# Shaping a minibinder against a YbjN domain protein

Our target is a YbjN domain-containing protein from Planctomycetota, and the sequence may cover just one domain of it. The site combines a β-strand, nearby loops and part of a helix. Our binder is a helical protein of 65 residues.

Target: MPTSITACARLLAKLGLRHHVDADEGVIWLVFVTREYKNLRGEHLAVVGLETPDDGQRVRACISRAFAPGDDPARICLTLCRHAAEIPLVAVEFDADQADLRLVVEAAVEEGSLSASQLAAMIDRIVEAAEAWAPVVASLCGHPPAGSPAPNPKRGAA

Starting binder: GKTLMEVLVESAEAMGVNLSPAVAEANDAETTGELNSLLRAFADDESPAVKEARRSIRRSKREHA

Predicted complex (target, then binder):
């Protein structure tokens, strides 16, 4: 059974998750105050956009422009790829044309149903990824150019 | 009186925003004070962060299903 923005909003209300329905864009906005994560403006906020693509056959939670791609977006993307298993089912997307490094959690609904607990898990997971990966991305901004030794408790050349 | 965390929770509710689990577990006054100051800046309209997110979604909607 396909879902909808209206069905998702009802589930969010049941969950006690504060949100704003943007009917014109077909998106629900959820704003989270965060501890580790900072947006590109330097604010402790994560904005989750929730959509129901393919006429409600999918549900997609997204944090657009989650991290700055920097001068070397491939390095950031590869590092996040190495951390991907820490928080399952969170995709990292990089749109090079828009310089948009996104966090995404999607689920198929199709002929099944979307439960409140499934939606809560999706949103919790994307917020957790933003929080957990923020310090990882921040540490890349402080790293020296390639070839420099990294701090390492083990002895030996880098 | 109210603790800084209680003020933060009430402010988040009034502003229609949520607290991440990491925030809910924070115990230090410095962190909680900074976050309360952030929420006071929301006083008025849709936050600039949401406006930025909307612009990003509009630009990325070339992703057709």
């Amino acid at each position: 059974m396909p879902t909808s923005i209206t069905a998702c909003a009802r589930l969010l209300a049941k969950l006690g998750l504060r949100h704003h329905v943007d009917a014109d864009e077909g998106v629900i906005w959820l704003v989270f105050v965060t501890r580790e994560y900072k947006n590109l403006r330097g604010e402790h906020l994560a904005v989750v956009g929730l959509e129901t693509p393919d006429d409600g056959q999918r549900v997609r939670a997204c944090i657009s422009r989650a991290f700055a791609p920097g001068d070397d977006p491939a390095r950031i993307c590869l590092t996040l790829c190495r951390h991907a298993a820490e928080i399952p089912l969170v995709a990292v997307e990089f749109d090079a044309d828009q310089a948009d490094l996104r966090l995404v959690v999607e689920a198929a609904v199709e002929e099944g149903s979307l439960s409140a607990s499934q939606l809560a898990a999706m949103i919790d997971r994307i917020v957790e990824a933003a929080e957990a990966w923020a310090p990882v991305v921040a540490s890349l901004c402080g790293h020296p150019p390639a070839g420099s030794p990294a701090p390492n408790p083990k002895r030996g050349a880098a | 009186g109210k603790t800084l965390m209680e003020v933060l929770v009430e402010s988040a509710e009034a502003m229609g925003v949520n607290l991440s689990p990491a925030v809910a577990e924070a115990n230090d006054a410095e962190t909680t004070g900074e976050l309360n100051s952030l929420l006071r800046a929301f006083a008025d309209d849709e936050s600039p962060a949401v406006k930025e997110a909307r612009r990003s979604i509009r630009r990325s909607k070339r992703e057709h299903a």

All structures and effects here come from computation, and none is measured by experiment.

We begin with the binder's loop, V17 to S20, lying along the target's strand at V31 to V33. Binder helix 2 sits near target R35 and E131, helix 3 faces target V33 and E43 to L45, and helix 4 reaches toward target E25, W29 and R65. Each variant is made from the best design so far, which we call the baseline, and compared with it. Edits always refer to the binder.

## 1. S47R

We start with S47R, which is predicted to be harmful. Position 47 lies in the loop before helix 4, where neither serine nor arginine holds a steady contact with the target. Elsewhere, binder E63 comes near the like-charged target D97, but the contacts offer no clear explanation. We keep the starting design.

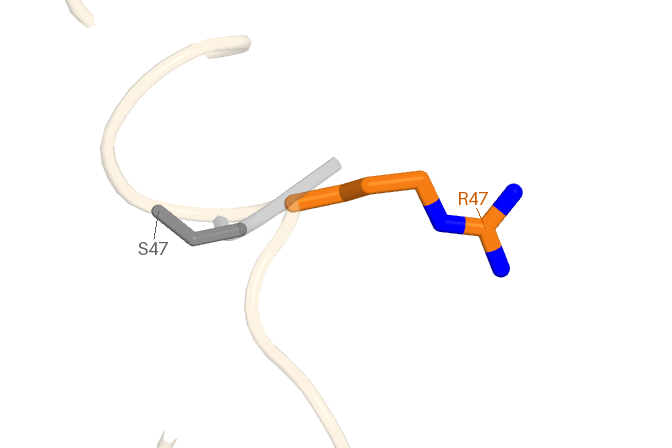
S47R, with no target residue near enough to draw; close-ups show the old side chain in gray, the new one in orange and target residues in blue. Here and below, any dashes link polar atoms that lie close in one sampled model; only those that persist from model to model count as bonds in the text.

## 2. N18V

With N18V, the modelled interface deteriorates sharply, and the binder has no reliable placement. In the baseline, this loop asparagine hydrogen-bonds to the backbone of target R18 and V31 and rests against R18 and F32, while its own backbone pairs with V31 and V33. Valine has no side-chain amide, so it probably removes an anchor that holds the loop along the strand. N18 stays.

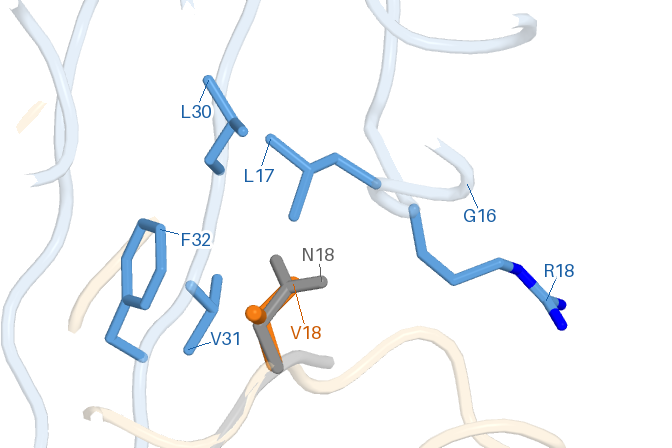
N18V beside target R18, V31 and F32.

## 3. E52R/R58Y/E63Q

Next comes E52R/R58Y/E63Q, all in helix 4, and the modelled interaction gets weaker. Position 52 trades a salt bridge with target R65 for one with target E43, but also approaches the positive target R41. Y58 only grazes target E25, where arginine made a salt bridge. Q63 removes a like-charge pairing with target D95, apparently without making up for the rest. The baseline stands.

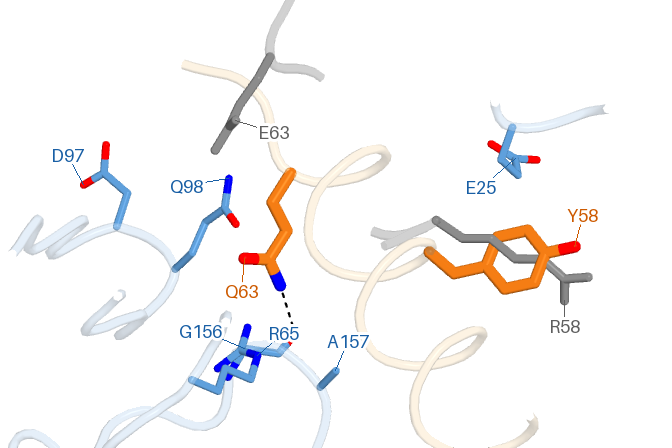
R58Y and E63Q near target E25, R65, D97 and Q98, with the old binder overlaid on the new pose.

## 4. E13Q/A26K/F42R

The variant E13Q/A26K/F42R is predicted to be strongly deleterious. Q13, in helix 1, still rests on target R18. In helix 3, R42 gains a salt bridge with target E43 but gives up phenylalanine's packing on target L45. The loop residue K26 hardly reaches target R35, and binder D28 loses its bridge to that arginine. A lysine may be unwelcome beside a positive charge, though we cannot separate these edits. None is kept.

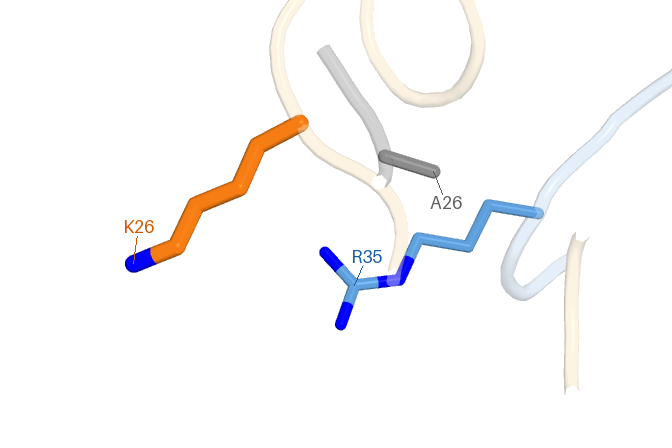
A26K next to target R35.

## 5. E13K/A22R/E34M

With E13K/A22R/E34M, the modelled interface improves greatly. K13 continues to lie against target R18. In helix 2, R22 keeps alanine's contacts with target R35 and E131 and adds a salt bridge to target E128. In helix 3, where E34 had no steady partner, methionine settles against target V33, R35 and H44. Binder E25 and E30 now engage target R35 in place of D28.

A complementary charge and new nonpolar packing are both plausible contributors, but the credit belongs to the set. This becomes our baseline.

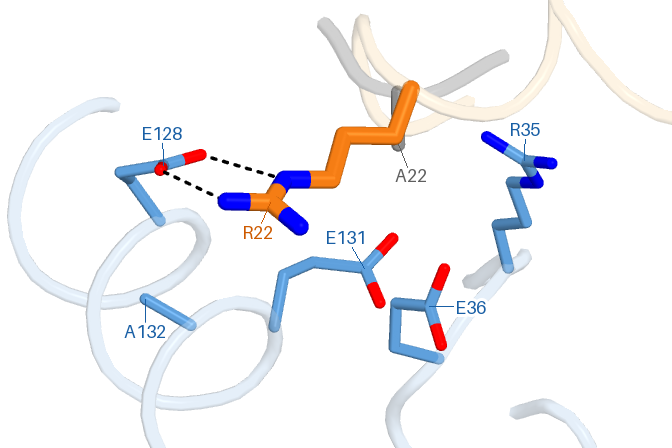
A22R among target R35, E128 and E131.

## 6. E30I/L38F/A41M

Under E30I/L38F/A41M, all in helix 3, the modelled interaction gets much weaker. I30 still touches target R35 but cannot form glutamate's salt bridge. F38 reaches target L45 as well as V33, M41 only brushes target E43, and binder S37 loses contact with target H44. The missing bridge or crowding by larger side chains could be responsible. We keep the baseline.

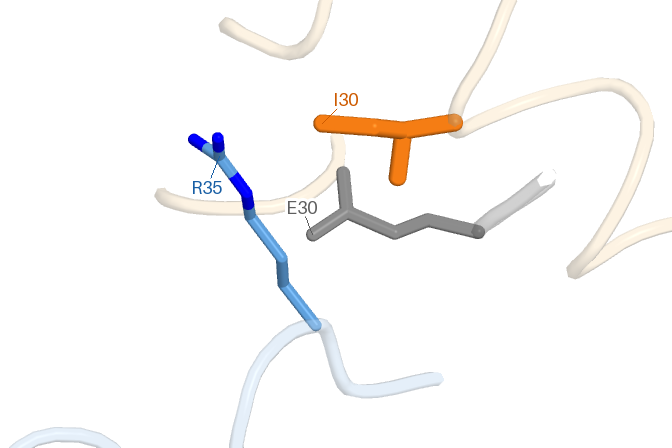
E30I beside target R35.

## 7. L8Q/N18I/E25Q

For L8Q/N18I/E25Q, the prediction is severely harmful, with no dependable pose. L8, in helix 1, had only a marginal contact with target V33, while binder E25, in helix 2, formed a salt bridge with target R35. Isoleucine at 18, like valine earlier, cannot offer side-chain hydrogen bonds to the target backbone. That loss may be enough, although the other edits could add to it. We set the variant aside.

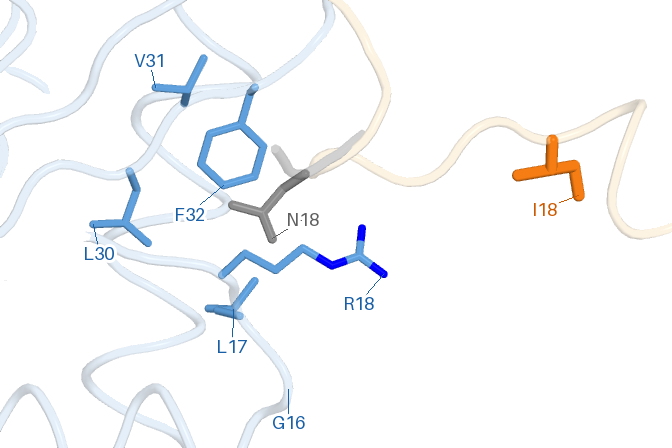
N18I near target R18, V31 and F32, with the variant overlaid on the earlier pose.

## 8. R22L

R22L on its own is predicted to be highly deleterious, and the model cannot place the binder with confidence. Arginine lay against target R35 and E131 and paired with E128. Leucine puts a branched, uncharged group beside those glutamates. We can infer that this acidic patch favors a long, positive side chain, and R22 remains.

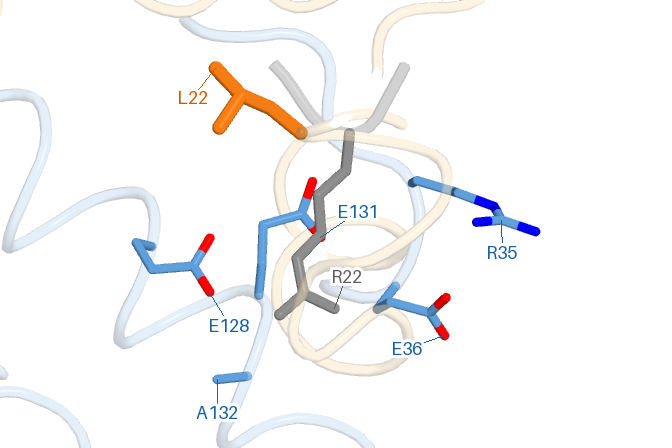
R22L near target R35, E128 and E131, with the variant overlaid on the earlier pose.

## 9. L38A

When we make L38A, the modelled interface deteriorates. Leucine packed against target V33, and alanine touches target H44 and L45 as well, so touching more residues is no guarantee of a better design. Binder D28 takes over the bridge to target R35 from E25, and binder V17 leaves target F32. The smaller side chain may let helix 3 resettle at a cost to its neighbors. L38 stays.

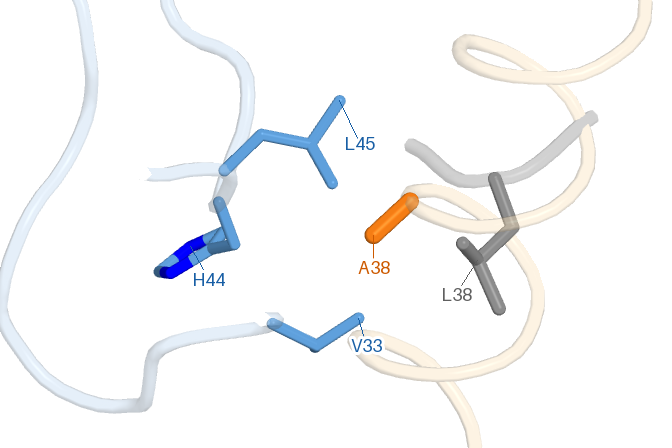
L38A facing target V33, H44 and L45.

## 10. F42Q

The modelled interaction with F42Q gets weaker. In this baseline, F42 of helix 3 has no steady target contact, and glutamine makes none either. The contacts therefore leave the result unexplained, although phenylalanine might support the binder's own fold. We retain it.

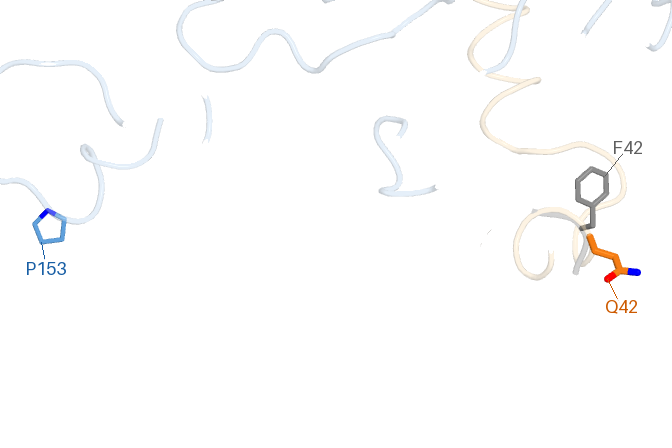
F42Q with target P153.

## 11. S47R

We now make S47R in the baseline carrying E13K/A22R/E34M, and it is predicted to be beneficial. As before, neither side chain at this loop position touches the target steadily, so we have no contact to credit. The same edit was unfavorable in the starting design, a reminder that a prediction can depend on the surrounding sequence. R47 joins the baseline.

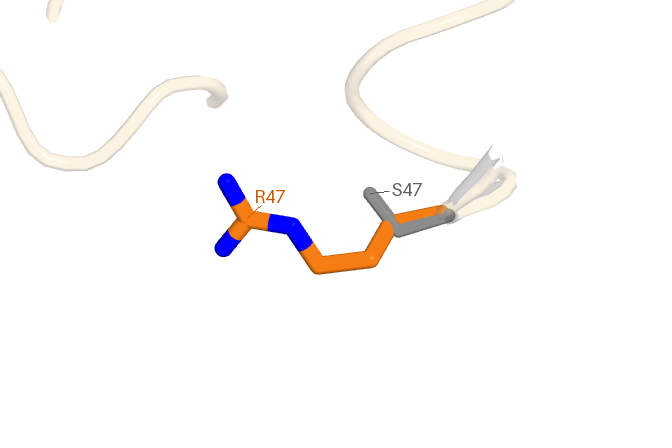
S47R, with no target residue close enough to be shown.

## 12. A14V/R22E/M34L

With A14V/R22E/M34L, the modelled interface deteriorates badly and the pose shifts. Position 14, in helix 1, has no steady contact before or after. E22 loses the bridge to target E128 and brings a negative charge close to target E131. L34 keeps target H44 but leaves V33 and R35. The charge reversal is a likely culprit, given R22L, though it is not isolated here. The baseline is unchanged.

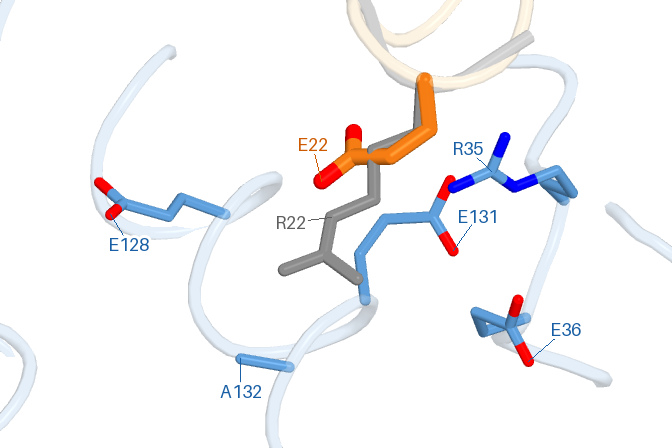
R22E among target R35, E128 and E131.

## 13. V17I/E30Y/M34D

The combination V17I/E30Y/M34D is predicted to be very harmful, leaving no trustworthy pose. In the baseline, V17 makes a backbone hydrogen bond to target R18 and packs on target V31 and F32, and isoleucine adds bulk there. Y30 cannot form a salt bridge with target R35, and D34 puts a short, charged group where methionine covered target V33. Any of these could matter, and none goes forward.

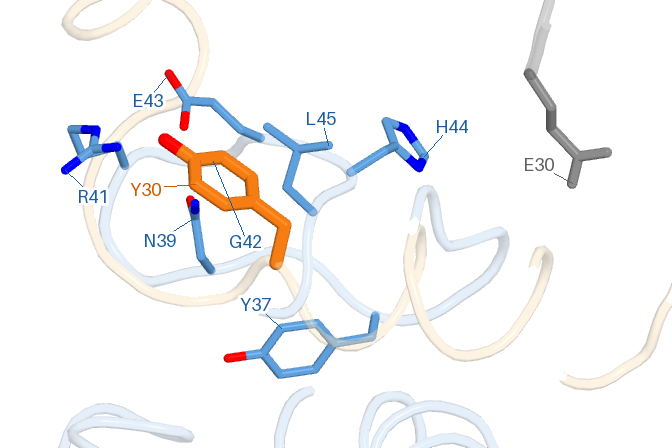
E30Y near target Y37, R41, E43 and H44, with the variant overlaid on the earlier pose.

## 14. K13L/L19F/L38Q

For K13L/L19F/L38Q, the modelled interaction gets far weaker, and the binder moves. L13 gains a backbone hydrogen bond to target R18, while binder V17 loses its own. F19 only skims target F32 and V33, and Q38 leaves V33 to hydrogen-bond with the backbone of target H44. Both leucines had packed on V33, so the new polar contacts may be poor compensation for that nonpolar cover. We stay with the baseline.

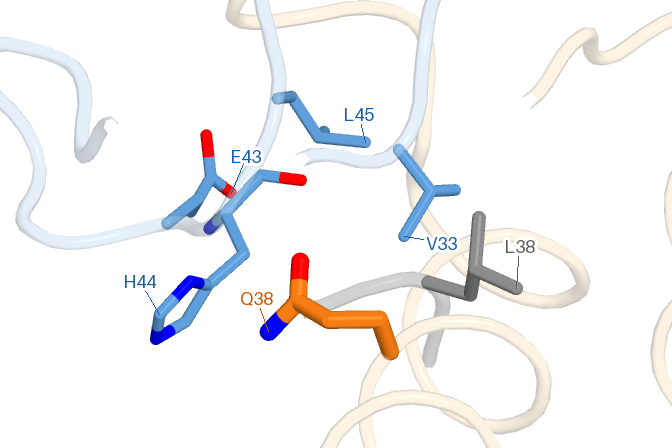
L38Q near target V33, H44 and L45.

## 15. A12M/L38R/R40L

A12M/L38R/R40L is predicted to be markedly deleterious, and no credible placement emerges. A12, in helix 1, had only slight contact with target R18, as did R40, in helix 3, with target E43. Arginine at 38 brings a large, charged group to a position facing the nonpolar target V33. That mismatch is a reasonable suspect, though the edits come together. We keep none of them.

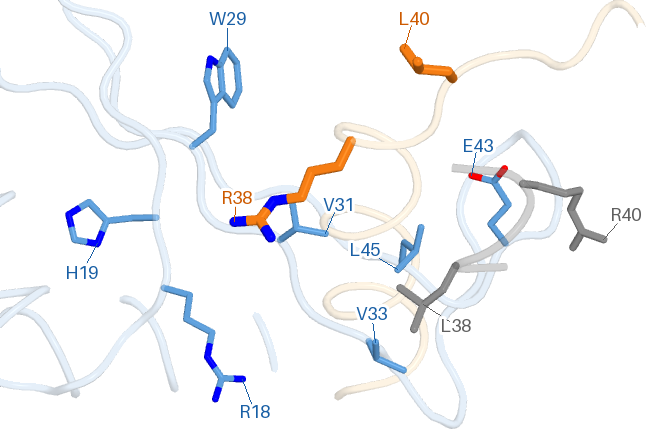
L38R and R40L near target V33, E43 and L45, with the variant overlaid on the earlier pose.

## 16. L19I/S20A/L38V

The variant L19I/S20A/L38V is predicted to be roughly neutral. I19 preserves the packing on target V33. A20 loses serine's hydrogen bond to target E131 but keeps the backbone pairing with V33. V38 touches target V33 and L45 only lightly, while binder L8 now packs on V33. Conservative edits seem tolerable when the backbone pairing and nonpolar cover survive. With no clear gain, the baseline stays.

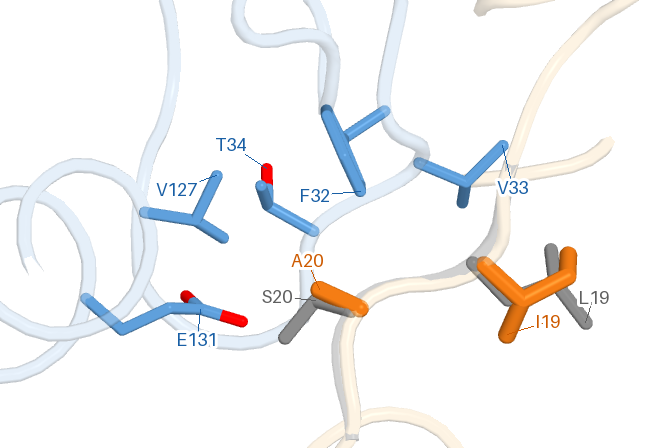
L19I and S20A beside target V33, T34 and E131.

## 17. A12S/L19P/M34Y

With A12S/L19P/M34Y, the modelled interface deteriorates. S12 remains peripheral, and Y34 keeps methionine's partners, target V33, R35 and H44. P19 hardly touches target V33, and binder S20 and E30 lose packing on target E131 and R35, respectively. Proline restricts the backbone and may distort the loop along the strand, but tyrosine's bulk could also contribute. We leave these edits behind.

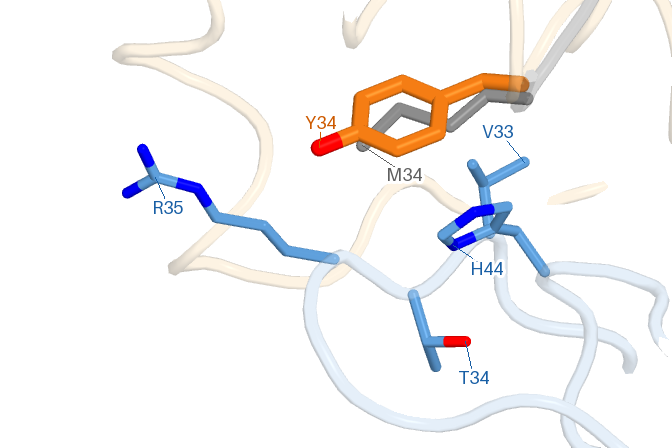
M34Y against target V33, R35 and H44.

## 18. M34L

M34L alone is predicted to be harmless, with no clear benefit. Leucine still packs on target V33 and H44, although it misses R35, and binder E30 and S37 lose some packing. This suggests that a similar nonpolar side chain can serve here, and that the large decline with A14V/R22E/M34L owes more to its other edits. We retain methionine.

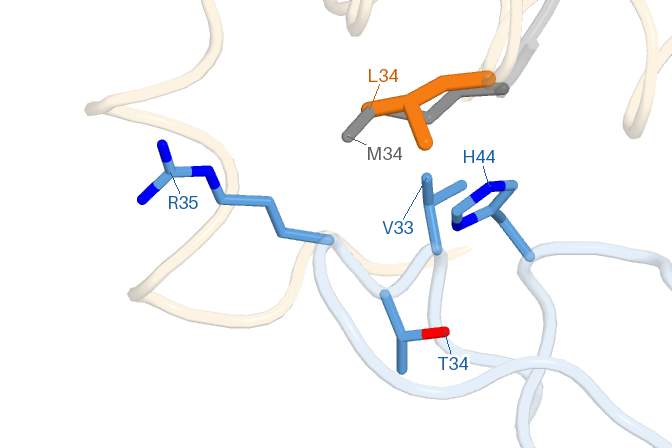
M34L against target V33, R35 and H44.

## What the target wants

The best design overall carries E13K/A22R/E34M/S47R. Its modelled interface is confidently placed and greatly improved over the start.

Final binder: GKTLMEVLVESAKAMGVNLSPRVAEANDAETTGMLNSLLRAFADDERPAVKEARRSIRRSKREHA

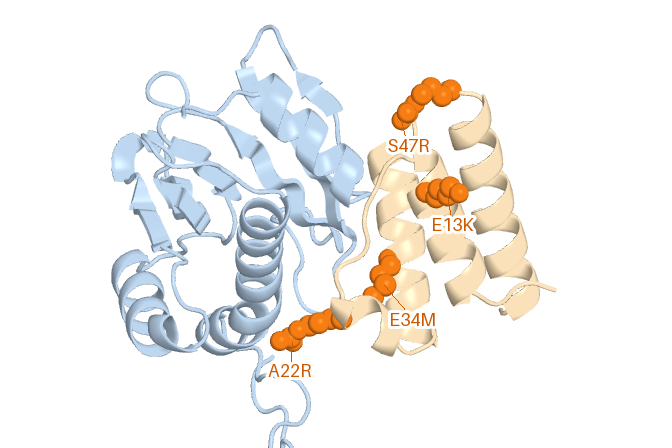
The whole final complex, with the target in pale blue, the binder in pale orange and side chains that differ from the start as orange spheres.

The predictions favor a binder loop, positions 17 to 20, that pairs with the target's strand at V31 and V33. Asparagine at 18 appears central, offering hydrogen bonds to the target backbone that branched nonpolar residues cannot. At 20, backbone pairing seems to matter more than the serine hydroxyl.

Around target V33, they favor moderately sized nonpolar side chains: leucine at binder positions 19 and 38, and methionine or leucine at 34. Isoleucine at 19 and valine at 38 are tolerated in the one combination tried.

For charge, they favor arginine at binder position 22, facing target E128 and E131, and glutamates at 25 and 30, facing target R35, though those glutamates are only ever changed alongside other residues. Binder F42 and R47 are also preferred in this design, for reasons the contacts do not reveal.

The predictions argue against replacing N18 with a branched nonpolar residue, replacing R22 with leucine, or shrinking L38 to alanine. On the less certain evidence of combined edits, they also disfavor an acid at 22 or 34, proline or phenylalanine at 19, and bulky or polar residues at 38.